The starting design was a 122-residue nanobody directed at a class I SAM-dependent methyltransferase from Thalassolituus. All structures and binding outcomes here were computed, and none was measured.

Target sequence: MSEWDAYADQWDSDERVIHYSQQAYQSLTQAINCDGLTILDFGCGTGRLTELLHPQAKRIVAVDSSEKMIGVLAAKNLPKAEPLAIGLNSSNSQPMHNTFDLIVASSVCAFLPDYQASLVLFRQLLKPQGYFVQWDWQKEAGDPAPGFTAEEIQAAFDQCLFKTISLQQAFTMQQGEDEVPVIMGIAQKRDQTGGCL

Starting nanobody: EVQLQASGGGFVQPGGSLRLSCAASGATTRIGIIGWFRQAPGKEREFVSAITTDSTGKHYYADSVKGRFTISRDNSKNTVYLQMNSLRAEDTATYYCAWRGLIIFSRKWDYWGQGTQVTVSS

The two are predicted to dock like this:
């Protein structure tokens, strides 16, 4: 049982969640033509980004370890989406190697137990020249919160044999009187063999 | 509503150890962060350490306490511990625990416990 299950029933009705997903979608499609792509939505939650991509994608595999989150997505009845309640890892992902044109991870990477191991996995799942995109809360160095500095993302992309295409603030979210930046990292799988492990 | 109870303070000689506890109840069973802060007389409240309440248990330390303090969480009891070793006079302060939720919902430390006094003196 995922600790995220408790959020599933109200997630899609929260205006902040709705706005975040809309901004992530807009920033993605401004940078990458998603028409006809086979996409992995990693840590998809209730599938808000999957819904937004669905009309133009060829196929979306949408994974989340929360059974309740995936249940919400499945109820949306999206013919090109394949919702899977699974914690995807190297031991259960072999059938999906070299499958995806694009992997998206919206507000997920900061909650992974091993971010670099996940990047190694994503590289294996991507087709040659495929793209990985992440959105995360941008933080200052030393800030005690889930999120990333640009430097942390850049170092991880380099170590895991990704070419950084873009690494910049994509939008902000209003939090009371504060604006909280969201960093978007776009990386491309390089053709060379080897890994960061 | 979140309620936090800090305990475990006391008097200790330099080089000694103390263990603080922060017991949480109410909405703190949701995903968030529990943190320790301290405030010495006449000084600003400062961050000490924090731990996430999800299954990854990611933890953070201020530079001044790295290597001396260890934060941990009892998953079954909604209690966070701060083990303070190699204590120094400069660690003398009132220690507070605080909670905040997911950043999308709030960036502030929304809930604070009552403080527990730590005094390091020969």
């Amino acid at each position: 049982m995922s600790e995220w299950d408790a959020y599933a029933d109200q997630w899609d009705s929260d205006e902040r969640v709705i706005h975040y997903s809309q901004q992530a979608y807009q920033s993605l499609t401004q940078a990458i033509n998603c028409d006809g792509l086979t996409i992995l939505d990693f840590g998809c939650g209730t599938g808000r980004l999957t819904e937004l991509l669905h009309p133009q994608a060829k196929r979306i595999v949408a994974v989340d370890s929360s059974e309740k989150m995936i249940g919400v997505l499945a109820a949306k009845n999206l013919p090109k989406a394949e919702p899977l309640a699974i914690g995807l890892n190297s031991s259960n992902s072999q059938p999906m190697h070299n499958t995806f044109d694009l992997i998206v991870a919206s507000s997920v990477c900061a909650f992974l137990p091993d971010y670099q191991a996940s990047l190694v996995l994503f590289r294996q799942l991507l087709k040659p020249q495929g793209y990985f995109v992440q959105w995360d809360w941008q933080k200052e160095a030393g800030d005690p919160a889930p999120g990333f500095t640009a430097e942390e993302i850049q170092a991880a992309f380099d170590q895991c044999l990704f070419k950084t295409i873009s690494l910049q603030q994509a939008f902000t979210m209003q939090q009371g009187e504060d604006e909280v930046p969201v960093i978007m990292g776009i990386a491309q799988k390089r053709d060379q063999t080897g890994g960061c492990l | 509503e979140v309620q936090l109870q800090a305990s475990g303070g006391g008097f200790v000689q330099p080089g000694g150890s103390l263990r603080l506890s922060c017991a949480a109840s109410g909405a703190t069973t949701r995903i968030g962060i529990i943190g320790w802060f301290r405030q010495a007389p006449g000084k600003e409240r400062e961050f000490v350490s924090a731990i996430t309440t999800d299954s990854t248990g990611k933890h953070y330390y201020a530079d001044s306490v790295k290597g001396r303090f260890t934060i941990s969480r009892d998953n079954s009891k909604n209690t966070v511990y701060l083990q303070m070793n190699s204590l120094r006079a400069e660690d003398t302060a009132t220690y507070y625990c605080a909670w905040r939720g997911l950043i999308i919902f709030s960036r502030k430390w929304d809930y604070w416990g009552q403080g527990t006094q730590v005094t390091v003196s020969s």

Residues are numbered sequentially along each chain, without an antibody scheme. The binder's CDR1 lay against the target's first helix, with I31 touching E3, W4 and Y7. CDR2 reached target E3, A110 and P113, while framework residues F47 and Y60 rested on the target's P144–A145 loop. The greasy tip of CDR3, L102 through F105, met target W4, Y7, W11, R16, F111 and W137, among others.

## Trial 1: I103V

With I103V, the binder was predicted to bind more readily. Valine, one carbon smaller, kept isoleucine's packing on target W137 and its backbone hydrogen bond to Q175. Elsewhere, binder R100 lost a hydrogen bond to the backbone of target P144, so the contacts did not explain the gain. This variant became the working design.

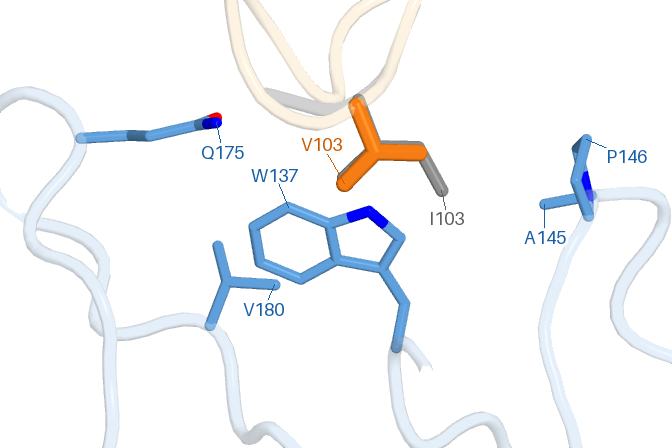
I103V near target W137 and Q175, with the old side chain gray, the new one orange and target residues blue. In every panel, a dashed line is a polar contact in that particular model; a bond that most other predictions lack is treated as absent in the text.

## Trial 2: I104F

Introducing I104F gave tighter predicted binding. Isoleucine had touched target R16, Y20 and W137. Phenylalanine lay against W11, D14, R16 and V17, keeping the backbone hydrogen bond to Q175. Its broad ring probably suited this mix of aromatic and aliphatic surfaces.

The neighbors shifted too. Binder L102 left target W4, Y7 and W11 and joined T52 and Y60 on target P146. The swap was kept, and in the new working design V103 sat on target W4, Y7 and W11, and F105 on W137 and V180.

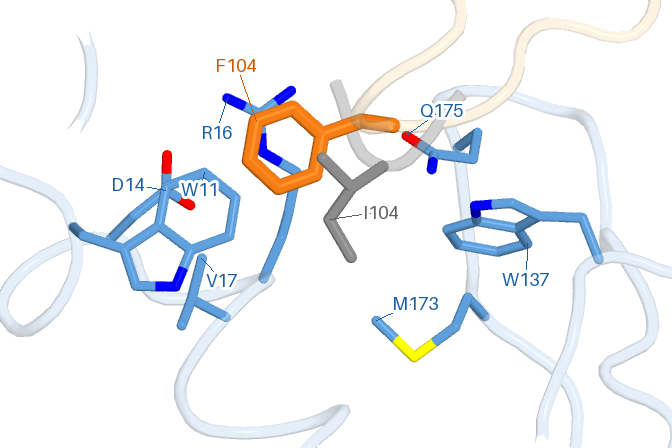
I104F with target W11, D14, R16 and V17.

## Trial 3: T52Y

After T52Y, the binder was expected to bind far more loosely. The small CDR2 threonine had rested on target P146, but the variant could not be placed reliably on the target. A tyrosine ring may have been too large for that spot. T52 stayed.

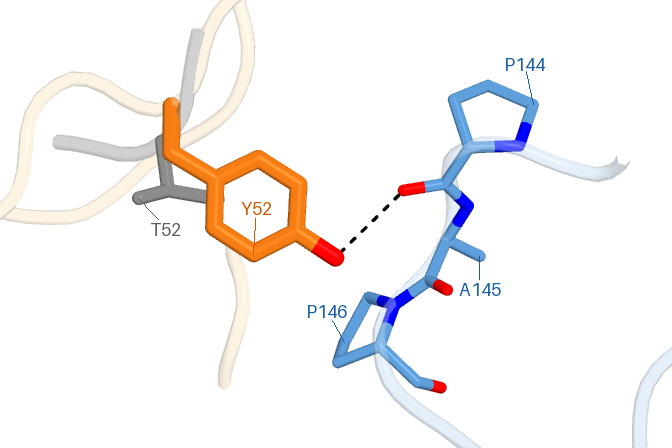
T52Y beside target P144, A145 and P146.

## Trial 4: V103T

The V103T variant bound much more weakly in the prediction, with no dependable bound arrangement. Threonine is nearly valine's shape but replaces a methyl with a hydroxyl. Among target W4, Y7 and W11, that hydroxyl would probably give up water without finding a good partner. The working design kept valine.

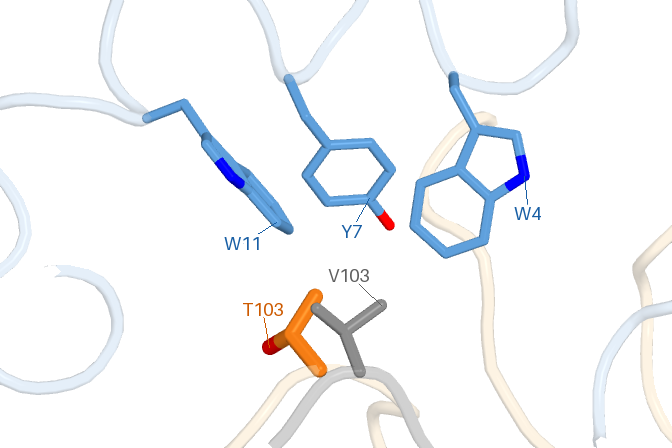
V103T with target W4, Y7 and W11.

## Trial 5: I31M

Carrying I31M, the binder was predicted to bind about as before. Flexible, nonpolar methionine covered target E3, W4 and Y7 as isoleucine had, though the backbone hydrogen bond to Y7 disappeared. Binder Y60 gained a hydrogen bond to the target's A145 backbone, while binder R107 lost its salt bridge to E140. With no clear gain, I31 remained.

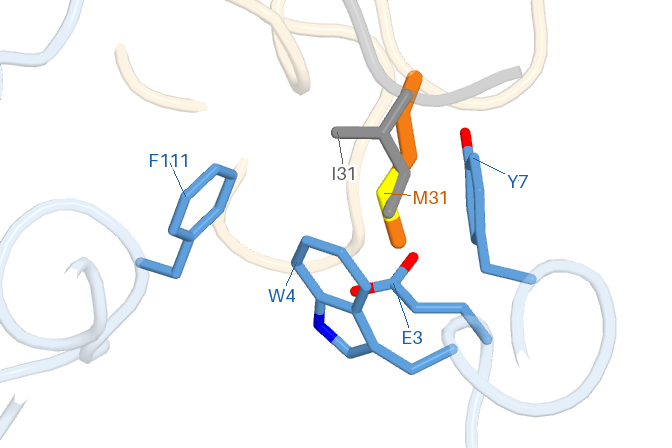
I31M against target E3, W4, Y7 and F111.

## Trial 6: I31F, D54Q, S55L, F104D

Introducing I31F, D54Q, S55L and F104D together gave much looser predicted binding, and no trustworthy complex emerged. D54Q removed a like charge near target E3, but S55L removed a hydroxyl that had bonded to it. I31F added bulk against the first helix, and F104D put a carboxylate where a ring had met target W11 and the acidic D14. The blame could not be divided, and all four were dropped.

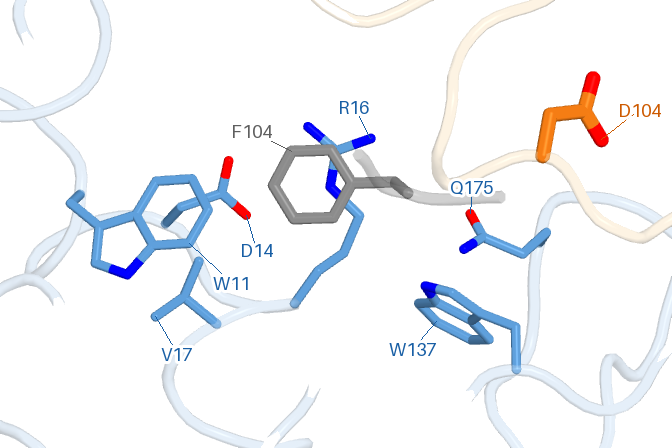
F104D, laid onto the earlier design's pose, with target W11, D14, R16 and V17.

## Trial 7: I31W

After I31W, modelled binding was far looser. Tryptophan still touched target E3, W4 and Y7, but the backbone hydrogen bond to Y7 was gone. Methionine had lost that bond harmlessly, so the rigid, bulky indole was the likelier cause. Consistent with crowding, binder S55 lost a hydrogen bond to target E3 and V103 came off Y7. The swap was discarded.

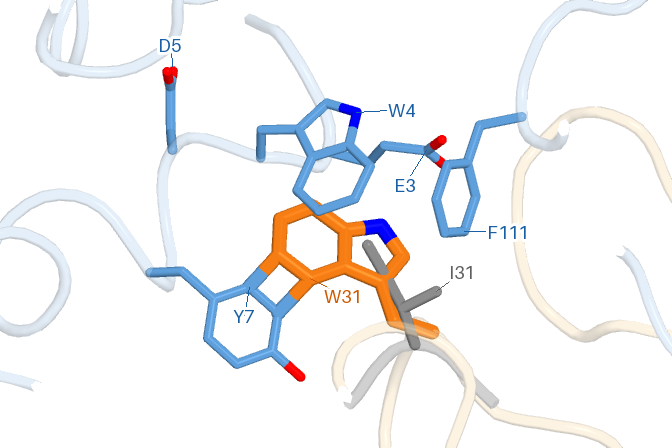
I31W with target E3, W4, Y7 and F111.

## Trial 8: F104M

The F104M variant was predicted to bind much more weakly. Methionine touched only target Y20, giving up the ring's contacts with W11, D14, R16 and V17. Binder F105 took over the backbone bond to target Q175 but left W137 and V180, and the R107 salt bridge to E140 was lost. Greasiness alone was apparently not enough, and F104 stayed.

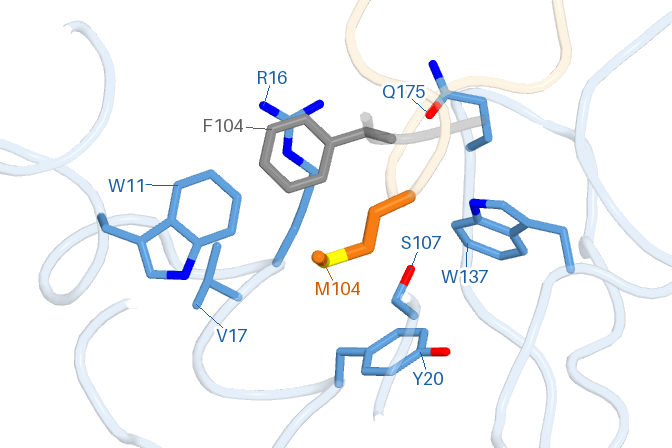
F104M among target W11, R16, V17 and Y20.

## Trial 9: I31R, K58M, F105V, R107H

With I31R, K58M, F105V and R107H, the binder was expected to bind far less readily, and its placement was uncertain. Arginine brought charge to a largely aromatic patch, and methionine could not replace lysine's hydrogen bonds to the target's A110 and L112 backbone. Valine offered target W137 less surface, and histidine was a poor substitute in the salt bridge to E140. Any of these could have hurt, and none was kept.

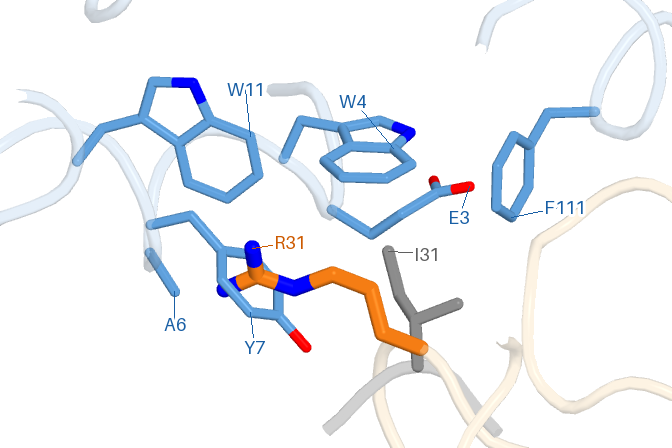
I31R, laid onto the earlier design's pose, near target E3, W4, Y7 and F111.

## Trial 10: T29L, I31M, L102V, V103I

Combining T29L, I31M, L102V and V103I loosened predicted binding. Binder T29 had only grazed the target, and leucine made no lasting contact. The other three kept their packing partners, with M31 adding target F111 and I103 a backbone hydrogen bond to W137. However, M31 lacked the backbone bond to Y7, binder Y60 traded packing on P146 for a bond to A145, and R107 lost E140. These mixed changes pointed to no single cause, and the working design stood.

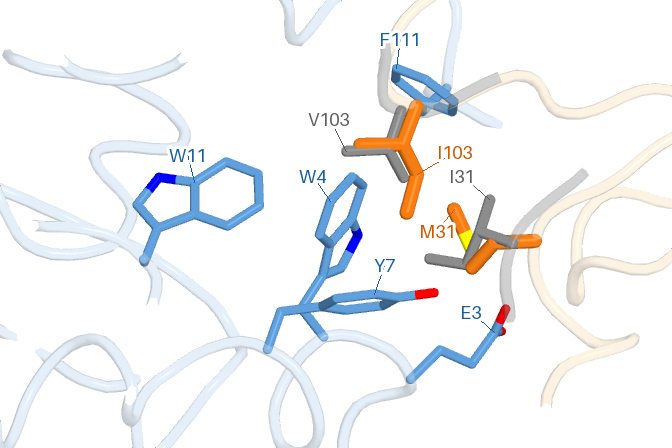
I31M and V103I with target W4, Y7, W11 and F111.

## Trial 11: T29S, I31D, D54I, F105Y

After T29S, I31D, D54I and F105Y, the binder was predicted to bind more loosely. S29 had no stable contact. I54 removed a like charge and packed on target E3 and W4, while Y105 kept W137 and V180 and added a hydrogen bond to D143. D31 bonded to target Y7 but no longer covered E3 or W4. Binder K58 also lost its bond to target A110, and R107 its bridge to E140. Lost nonpolar packing at position 31 was a plausible but untested cause, and the set was dropped.

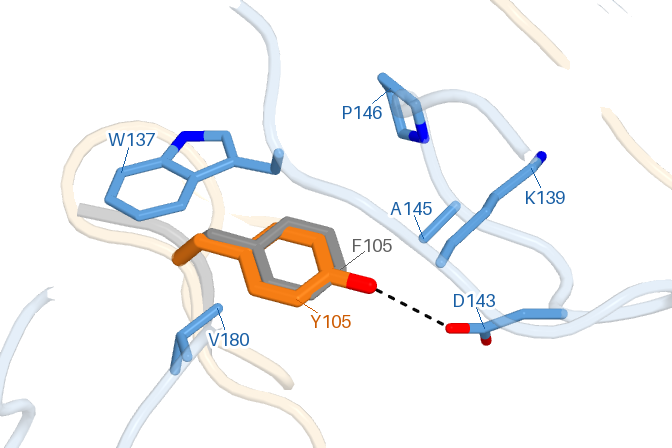
F105Y with target W137, D143, P146 and V180.

## Trial 12: I31V, T56I, L102A, F105R

All told, the variant with I31V, T56I, L102A and F105R had much weaker computed binding. I56 still touched target P113, but V31 lost packing on E3 and Y7, and A102 no longer reached F111. R105 stayed on target W137 and formed a salt bridge to D143, but left V180. The new charge pair seemingly could not offset thinner packing at several sites. No swap was carried forward.

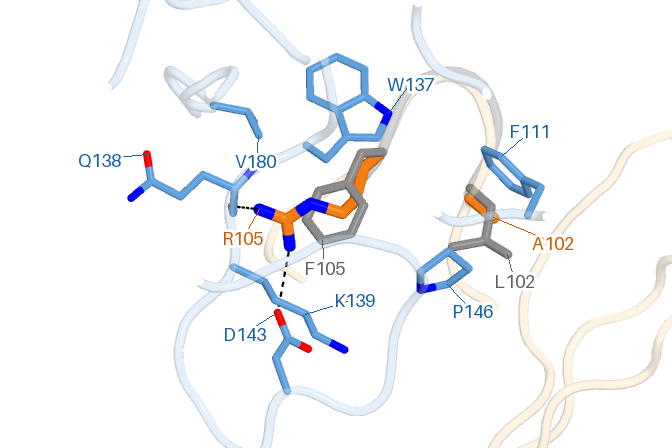
F105R and L102A with target F111, W137, D143 and P146.

## Trial 13: T56L, R100Y, V103P, F105W

Given T56L, R100Y, V103P and F105W, the binder was predicted to bind far less readily, with no credible docking. R100Y removed a salt bridge to target D143, and proline may have distorted CDR3 where valine had met W4, Y7 and W11. The other swaps added bulk by target P113 and W137. Their effects could not be separated, and the working design was unchanged.

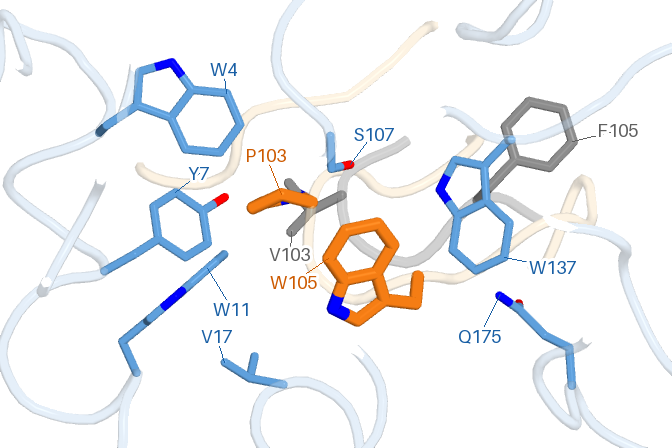
F105W and V103P with target W4, Y7, W11 and W137.

## Trial 14: T52D

Introducing T52D made predicted binding much looser, and again no reliable complex formed. Aspartate is close to threonine in size, but its charge would face the nonpolar ring of target P146. Together with T52Y, this suggested a site suited to something both small and uncharged. Threonine was retained.

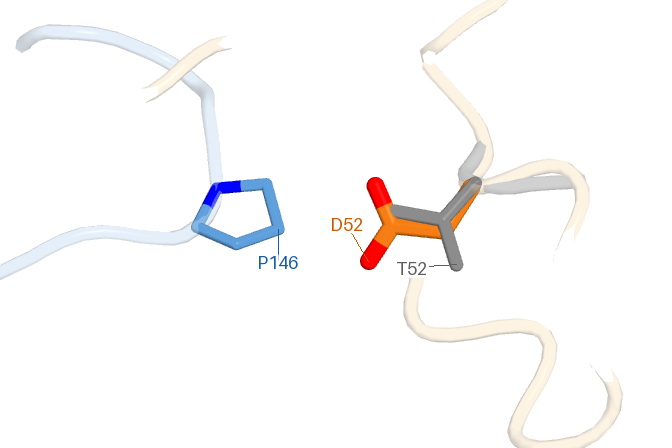
T52D, laid onto the earlier design's pose, beside target P146.

## Trial 15: F105H

After F105H, the binder was expected to bind more loosely. Histidine kept phenylalanine's contact with target W137 but lost V180. The smaller, more polar ring probably bridged these two hydrophobic residues less well, and the swap was not kept.

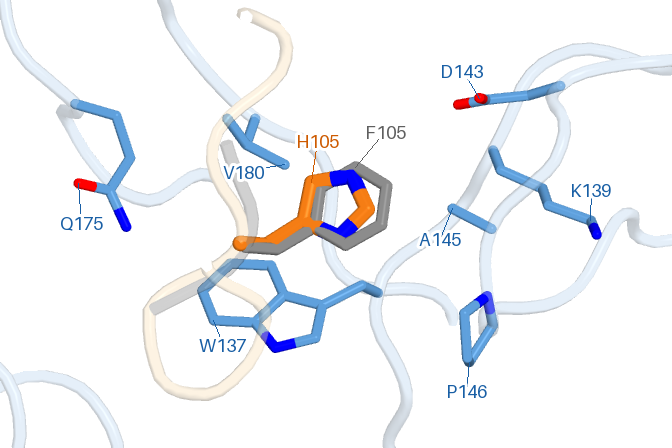
F105H with target W137, D143 and V180.

## Trial 16: T29G, I34T, G101D, F105Y

The variant with T29G, I34T, G101D and F105Y bound more strongly in the prediction. Y105 preserved the packing on target W137 and V180 and added a hydrogen bond to the P146 backbone. Position 29 still only brushed target A6 and Y7, while 34 and 101 made no lasting target contact before or after, though they may have shaped the loops.

Elsewhere, binder I31 gained target F111, F104 gained Y7, and R107 formed a salt bridge to D178. F105Y had also appeared in the weaker trial 11 variant and was never tested alone, so the credit belonged to the group. All four swaps entered the working design.

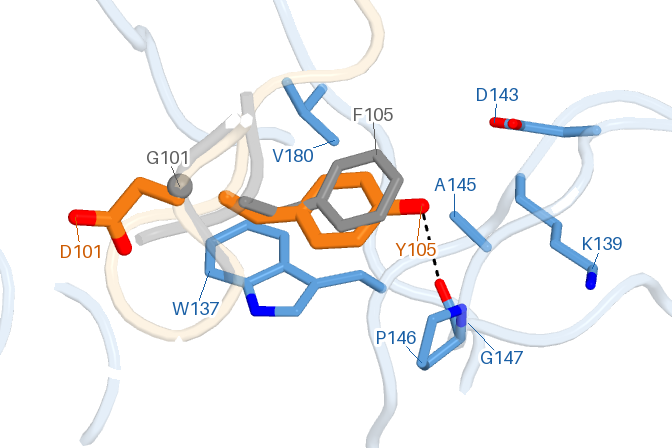
F105Y and G101D with target W137, D143, P146 and V180.

## Trial 17: R100Y

With R100Y, the binder was predicted to bind far less readily. Arginine had paired with target D143, whereas tyrosine only skimmed A145 and P146. Binder F104 and Y105 found new contacts, but I31, I33 and T52 lost target F111, A145 and P146, respectively. The salt bridge had probably helped hold the binder against this loop, and R100 stayed.

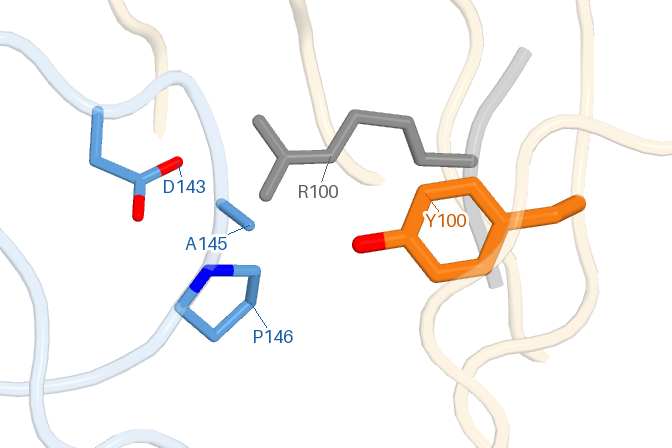
R100Y near target D143, A145 and P146.

## The final design

The best design came from trial 16 and carried T29G, I34T, G101D, I103V, I104F and F105Y. Its interface was modelled with confidence, and its predicted binding was far better than the starting design's.

Final nanobody: EVQLQASGGGFVQPGGSLRLSCAASGATGRIGITGWFRQAPGKEREFVSAITTDSTGKHYYADSVKGRFTISRDNSKNTVYLQMNSLRAEDTATYYCAWRDLVFYSRKWDYWGQGTQVTVSS

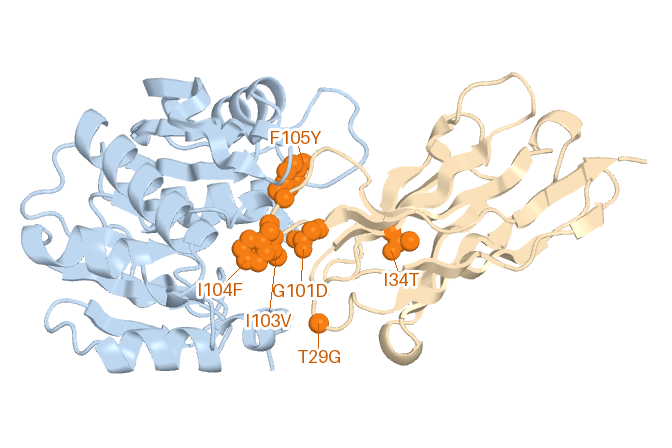
The whole final complex, with the target pale blue, the binder pale orange and side chains that differ from the start as orange spheres.

## What this target wants

The predictions favored close nonpolar packing on the target's W4, Y7, W11 and F111. On the binder, that meant isoleucine or methionine at 31, valine at 103 and phenylalanine at 104, whose ring also reached target D14, R16 and V17. The best design kept leucine at 102, between target F111 and P146. Binder position 105 was best served by a six-membered aromatic ring spanning target W137 and V180, and position 52 by small, uncharged threonine against P146.

Around this core, the predictions favored binder R100 paired with target D143. The best design also retained R107 near target E140 and D178, K58 bonded to the A110 and L112 backbone, and S55 at E3, though none was tested alone.

The swaps to avoid, by these predictions, were tryptophan at 31, bulk or negative charge at 52, tyrosine at 100, a hydroxyl at 103, methionine at 104 and histidine at 105. Variants that gained a polar bond while giving up nonpolar packing generally fared worse.